The target is an InlB B-repeat-containing protein from Bifidobacterium panos.

Target sequence: DGKLPLPYKPGYKFDGWYDEQGNLITSVEDAIGKKLHAKWTSMNDAFDPNGGTLPSDWTGEDGKLPVPTRDGYTFDGWYDDEGNLITSVEDAIGKKLHARWSKVNALASTGATGLAAALTALALAATGFAASALRRRRSH

Starting nanobody, numbered sequentially along the chain: EVQLVESGGGLVQAGGSLRLSCVASGIDISSHWMAWYRQPPGNERDWVATIFVDITMYADSVKGRFTVSRDNAKNTLYLQMNSLEPEDTATYYCWDENKKIWGQGTLVTVSS

Computed backbone of the complex, before any changes:
């Protein structure tokens, strides 16, 4: 679909392709005949885990965002400064992302409300899958 | 059978040059996004360079020292590496973005 590739670099978020003049280049058409360079933001600068812990082995491969952990909480997703849910590296270009969390109640894990917590986690995984599917619609 | 086979790695002193080759078989890479990645010892793979038609893209750490190119008649991707530094020591992998296929790698060791 005329989309540029998403490279990855361990510990860094990809923040776009730039030409030699510093212009952001977002399409194959605009890239023709150019040398481009990638801009990168350290994951510690790009991702605010909001009390959680970032994974040490995240690379950004396949455009996937890191999945942080926080003992006693379920990860609700990454949100930008405007409150939008962001689900892929491509959608995160140029943005700082903030983790949101829901507390897991210990009593809920033993009954029907434990099932509700499991369904919430499944919905977050589905959101991540949809973002990957949209990025993979790039035609070759 | 679809394969990417890298070659040209070896031991070289700092300041030296090497040219890596990646020969593709079972696919035609002339219209594909082709890339080089490298994996330093004990670390994850890290992007080096990409080529598509006349578009070239380079990591900052290699810009000005490395040149990616291809020879469509030989179905071969190249990486010319000049002014090598010990930090360039890694296994270098060829990657076909369109087919999602890795080569098996070629080791480059740069001694000081």
């Amino acid at each position: 679909d005329g989309k540029l590739p998403l490279p990855y670099k361990p510990g860094y978020k990809f923040d776009g392709w730039y030409d030699e003049q510093g212009n952001l280049i977002t399409s194959v058409e605009d890239a023709i005949g150019k040398k481009l360079h990638a801009k990168w933001t350290s994951m510690n600068d790009a991702f605010d885990p909001n009390g959680g812990t970032l994974p040490s082995d995240w690379t950004g491969e396949d455009g996937k965002l890191p999945v942080p952990t926080r003992d006693g909480y379920t990860f609700d997703g990454w949100y930008d400064d405007e409150g939008n849910l962001i689900t892929s590296v491509e959608d995160a270009i140029g943005k700082k992302l903030h983790a949101r969390w829901s507390k897991v109640n210990a009593l809920a894990s033993t009954g029907a409300t434990g099932l509700a917590a499991a369904l919430t986690a499944l919905a977050l995984a589905a959101t991540g899958f949809a973002a990957s599917a949209l990025r993979r619609r790039r035609s070759h | 059978e679809v394969q990417l086979v890298e070659s040209g790695g070896g031991l070289v002193q700092a300041g030296g040059s090497l040219r890596l080759s990646c020969v593709a078989s079972g696919i035609d890479i002339s219209s594909h996004w082709m890339a080089w990645y490298r994996q330093p010892p004990g670390n994850e793979r890290d992007w080096v360079a990409t080529i598509f038609v006349d578009i070239t893209m380079y990591a900052d750490s290699v810009k000005g020292r490395f040149t990616v190119s291809r020879d469509n008649a030989k179905n071969t991707l190249y990486l010319q590496m000049n002014s090598l530094e010990p930090e360039d020591t890694a296994t270098y992998y060829c990657w076909d973005e369109n087919k999602k296929i890795w080569g098996q790698g070629t080791l480059v060791t740069v001694s000081s």

All structures and effects on binding here are computed predictions, and none has been measured.

Met57, in the binder's CDR2 loop, rests against the target's Pro5, Trp17 and Leu36. Is the Met57→Ile variant an improvement over the starting design?

No, it is a predicted step backward, and the starting design remains the current lead. The variant cannot be placed reliably on the target. Isoleucine is also hydrophobic, but its shorter, branched side chain may lack the reach and flexibility this spot needs.

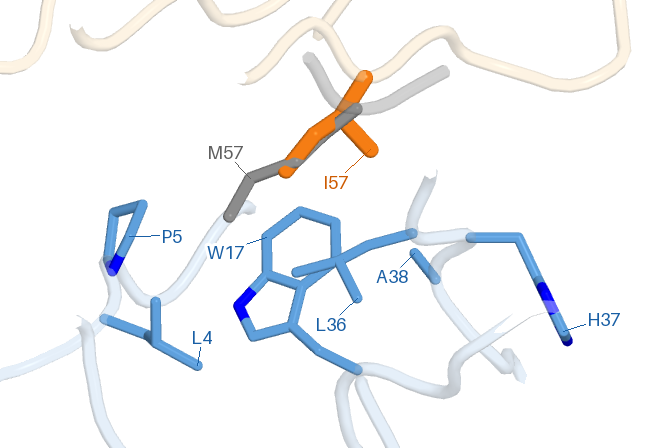
Met57→Ile, with the old side chain in gray, the new one in orange, and target residues including Pro5, Trp17 and Leu36 in blue. Here and below, any dashes link polar atoms that lie close in one sampled model; only those that persist from model to model count as bonds in the text.

Thr56 of CDR2 shares a backbone-to-backbone hydrogen bond with the target's Leu36. Weaker or stronger: the binder with Thr56→Ile?

Much stronger, by prediction, and it becomes the current lead. Yet Ile56 has no steady partner, binder Ile55 loses target Ile32, and binder Met57 loses target Pro5. Binder Glu44 also comes near the like-charged target Asp57. These contacts do not explain the gain.

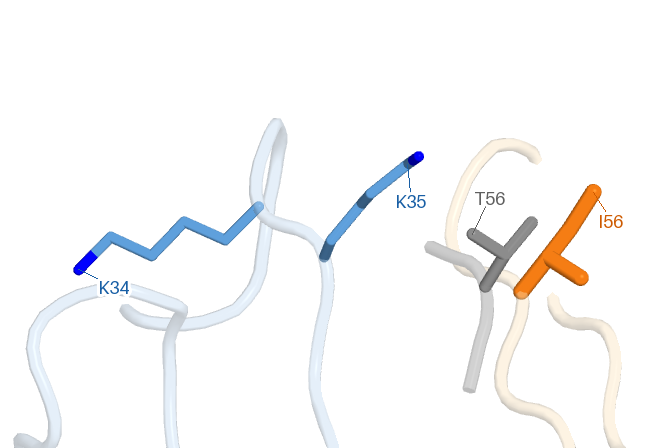
Thr56→Ile, shown with the target's Lys34 and Lys35.

Next door in CDR2, Ile55 leans on the target's Ala31. Might the Ile55→Pro variant be expected to bind more poorly?

Yes, far poorer binding is expected, and the edit is dropped. No dependable binding arrangement emerges. Proline's compact ring probably cannot replace a longer hydrophobic side chain, and it may also distort the backbone here.

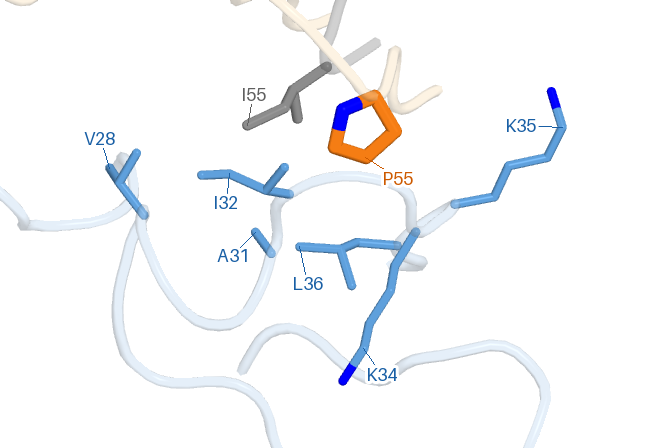
Ile55→Pro, with target residues including Val28, Ala31 and Ile32.

Phe52 in CDR2 only grazes the target's Val28. Before Phe52→Tyr goes on an order sheet, does it hurt binding?

No, it is essentially neutral in the prediction, and the current lead keeps Phe52. Tyrosine brushes the same valine just as lightly, which suggests that its added hydroxyl finds little to gain or disturb.

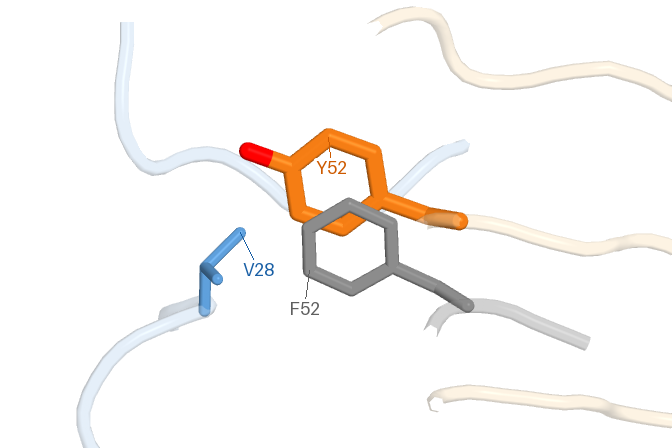
Phe52→Tyr beside the target's Val28.

Asp54 of CDR2 hydrogen-bonds to the backbone of target Gly33 in the starting design, but has no consistent contact in the current lead. Is binding impaired by Asp54→Pro?

Not at all; predicted binding is enhanced, and the edit joins Ile56 in the current lead. Pro54 lightly touches target Ile32, and binder Met57 regains target Pro5. Proline restricts the backbone, so it may help by holding the loop in a suitable shape.

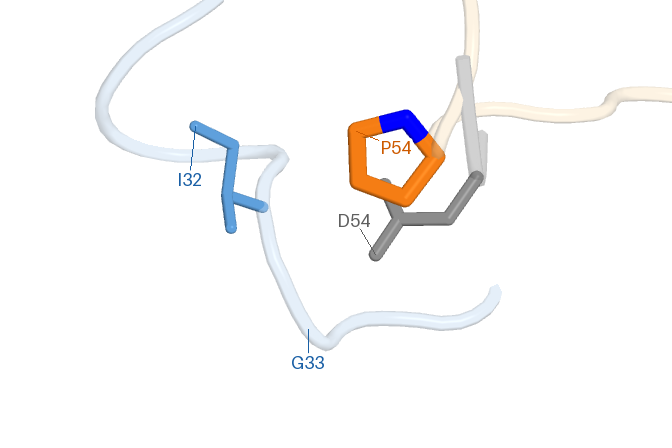
Asp54→Pro, shown with the target's Ile32 and Gly33.

The binder's Met57 again lies against target Pro5, Trp17 and Leu36. Is the Met57→Phe variant an improvement over the current lead?

No, it is a large predicted step backward, so methionine stays. Phe57 keeps those partners and adds target Leu4, while binder Thr50 settles onto target Pro5. However, binder Arg45 loses target Tyr8, and binder Ile55 loses target Ala31. The rigid ring may fit locally only by shifting the rest of the interface.

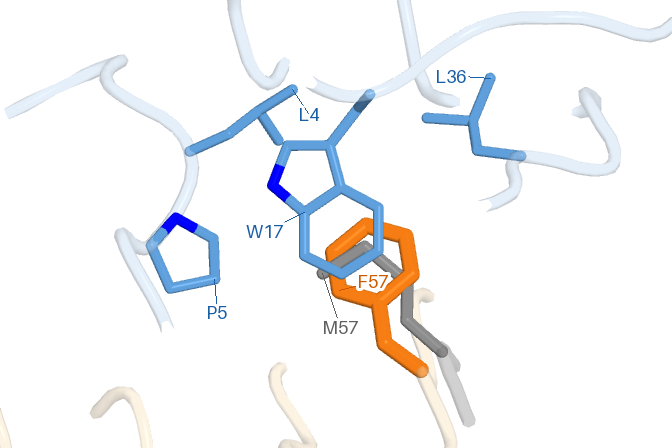
Met57→Phe among the target's Leu4, Pro5, Trp17 and Leu36.

Trp33, in CDR1, covers the target's Leu4, Pro5 and Val28. Does Trp33→Val make the binder weaker or stronger?

Far weaker, as computed, and the edit is discarded. The variant has no trustworthy position on the target. Valine is probably too small to span the nonpolar patch that tryptophan's broad ring system covers.

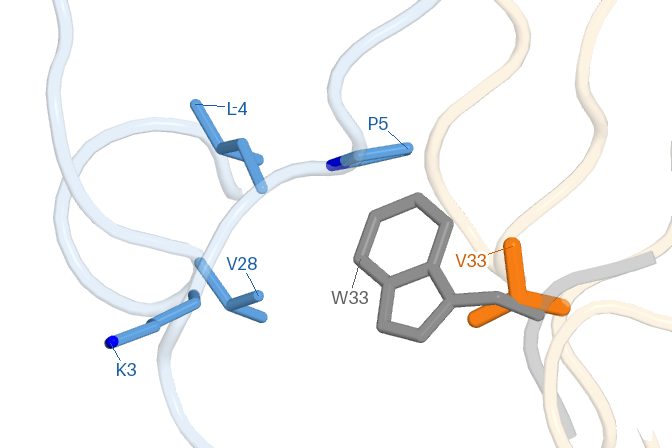
Trp33→Val, with the target's Lys3, Leu4, Pro5 and Val28.

Met57→Ala trims to a methyl group the binder side chain that meets target Pro5, Trp17 and Leu36. Should poorer binding be expected?

Yes, much poorer binding is predicted, and the current lead stands. The modelled complex becomes uncertain. Alanine would likely leave a gap where methionine fills the space between these nonpolar residues.

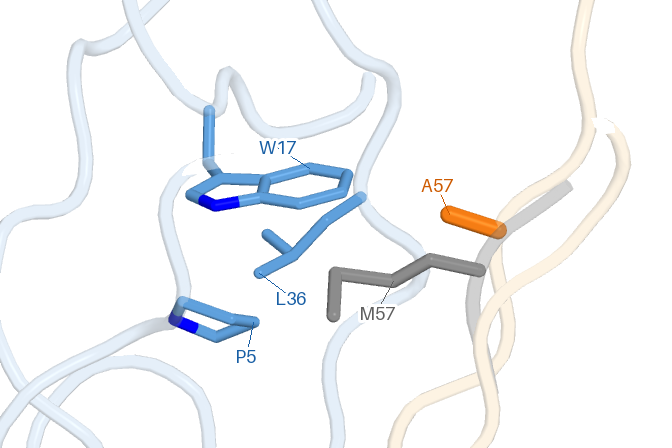
Met57→Ala, shown with the target's Pro5, Trp17 and Leu36.

Thr50 of CDR2 makes only glancing contact with the target's Pro5. Does Thr50→Gly hurt binding?

Yes, predicted binding suffers badly, and the edit is not kept. With no reliable placement, there are no new contacts to read. Since threonine touches the target so little, glycine may do its harm by loosening the backbone or removing support for neighboring binder side chains.

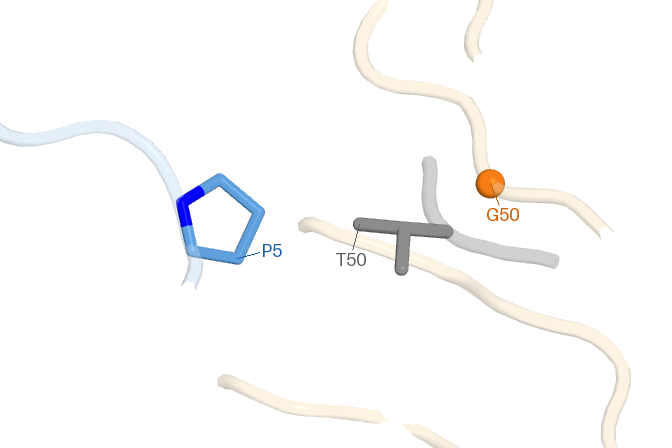
Thr50→Gly, with the target's Pro5.

Met57→Tyr puts a hydroxyl-bearing ring where the binder's methionine contacts target Pro5, Trp17 and Leu36. Is binding impaired?

Yes, severely, according to the prediction, and Met57 is retained. No convincing complex forms in the model. With isoleucine, phenylalanine and alanine also faring worse, the site seems to suit a long, slender, flexible side chain.

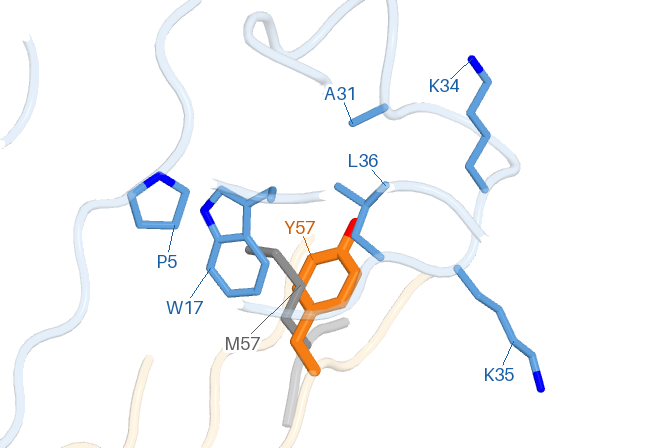
Met57→Tyr, with target residues including Pro5, Trp17 and Leu36.

Trp33→Tyr exchanges one aromatic for another where CDR1 meets the target's Leu4, Pro5 and Val28. Does this variant improve on the current lead?

No, it is a major setback for modelled binding, and Trp33 stays. How the variant would sit on the target is unclear. Taken with the valine result, this suggests that the patch needs tryptophan's size and shape, beyond mere aromatic or hydrophobic character.

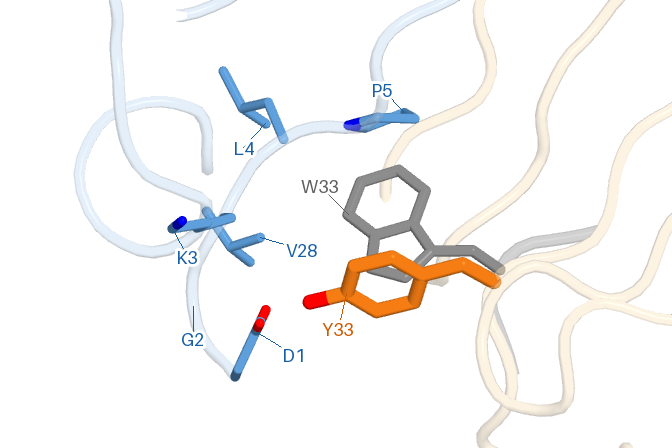
Trp33→Tyr, with target residues including Leu4, Pro5 and Val28.

The binder's Ile55 still rests on target Ala31. Weaker or stronger: the variant with Ile55→Val?

Much weaker, by prediction, so isoleucine remains. Val55 keeps the contact with target Ala31, and binder Phe52 even closes onto target Val28, so the contacts do not account for the loss. Valine is one carbon smaller and may simply bury less nonpolar surface.

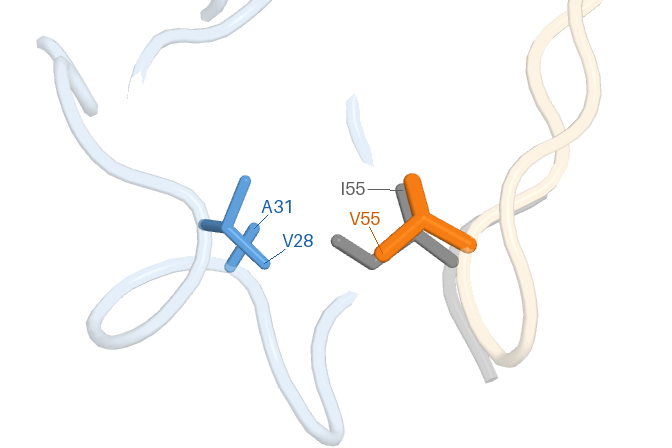
Ile55→Val beside the target's Val28 and Ala31.

Thr50→Tyr places a large ring at the CDR2 position where threonine just brushes target Pro5. Might this variant bind more poorly?

No; it is expected to bind better, and Tyr50 joins Pro54 and Ile56 in the current lead. It lies against the target's Pro5 and Pro7, while binder Phe52 now presses on target Val28. Aromatic faces pair well with proline rings, which plausibly explains the gain and fits the loss seen when glycine removes the side chain.

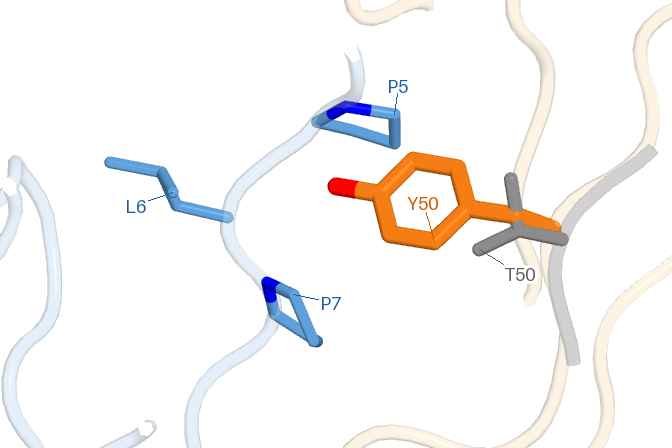
Thr50→Tyr alongside the target's Pro5, Leu6 and Pro7.

In the current lead, Ile55 contacts both Val28 and Ala31 of the target. Would Ile55→Leu hurt binding?

No, the computed effect is essentially neutral, and the current lead is unchanged. Leu55 keeps both partners and reaches target Ile32, as does binder Pro54. Binder Trp102 picks up target Tyr8, but binder Met57 loses target Leu36. Unlike valine or proline, leucine matches isoleucine's nonpolar bulk, which may be why it is tolerated.

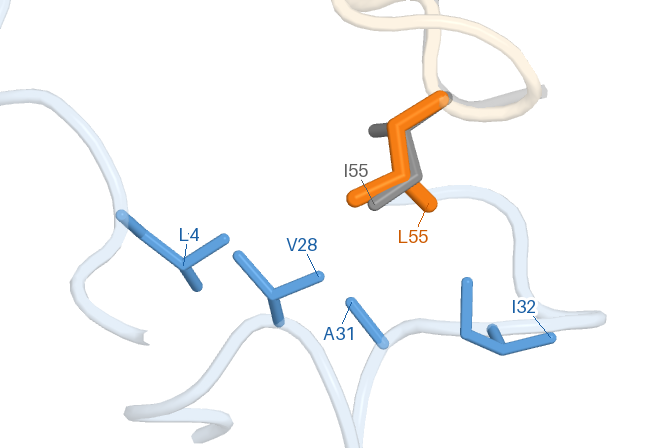
Ile55→Leu among the target's Leu4, Val28, Ala31 and Ile32.

Lys99, in the binder's CDR3, has no lasting contact with the target. Is binding impaired by Lys99→Arg?

No, predicted binding is preserved, though without a gain, so lysine stays. Arginine finds no steady partner either. Trading one positive side chain for another away from the contact surface presumably changes little.

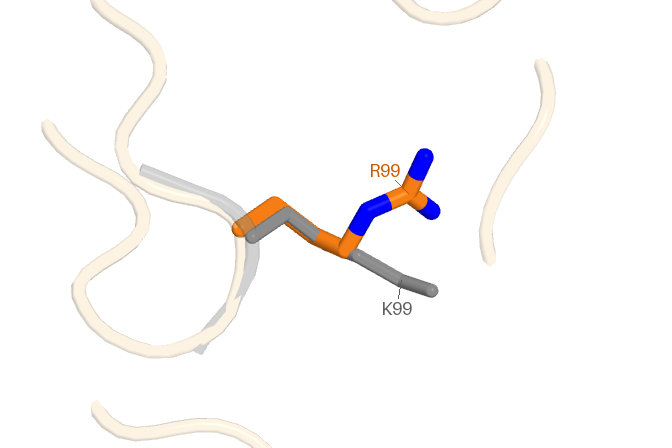
Lys99→Arg, with no target residue near enough to be drawn.

The best design overall carries Thr50→Tyr, Asp54→Pro and Thr56→Ile. It is predicted to bind far better than the starting nanobody, and its interface is modelled with confidence.

Final sequence: EVQLVESGGGLVQAGGSLRLSCVASGIDISSHWMAWYRQPPGNERDWVAYIFVPIIMYADSVKGRFTVSRDNAKNTLYLQMNSLEPEDTATYYCWDENKKIWGQGTLVTVSS

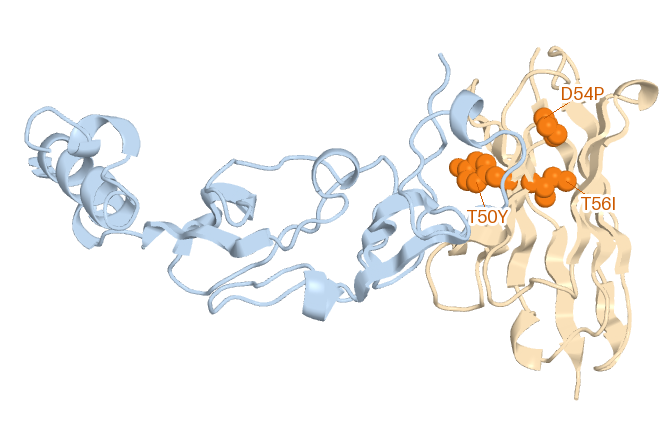
The whole final complex, with the target in pale blue, the binder in pale orange, and the side chains that differ from the start as orange spheres.

The predictions favor a binder that fits closely over this target's prolines and nearby hydrophobic residues. They favor tryptophan at binder position 33 over target Leu4, Pro5 and Val28, and flexible methionine at 57 against target Pro5, Trp17 and Leu36. Binder position 50 does best with tyrosine on target Pro5 and Pro7, and 55 with isoleucine or leucine beside target Val28 and Ala31. Binder Pro54 and Ile56 are favored despite little direct contact, perhaps because they shape CDR2, while position 52 accepts phenylalanine or tyrosine.

The framework also carries much of the modelled interface, though no variant tests it. Binder Trp47 lies against target Pro7, Trp17 and Trp40 and makes a backbone hydrogen bond with target Tyr8, which binder Tyr37 and Arg45 also touch.

The predictions argue against smaller side chains at binder positions 33, 50 and 55, and against short, branched or aromatic ones at 57. At these sites, a side chain appears to need the size and shape to match the target surface as well as the chemistry.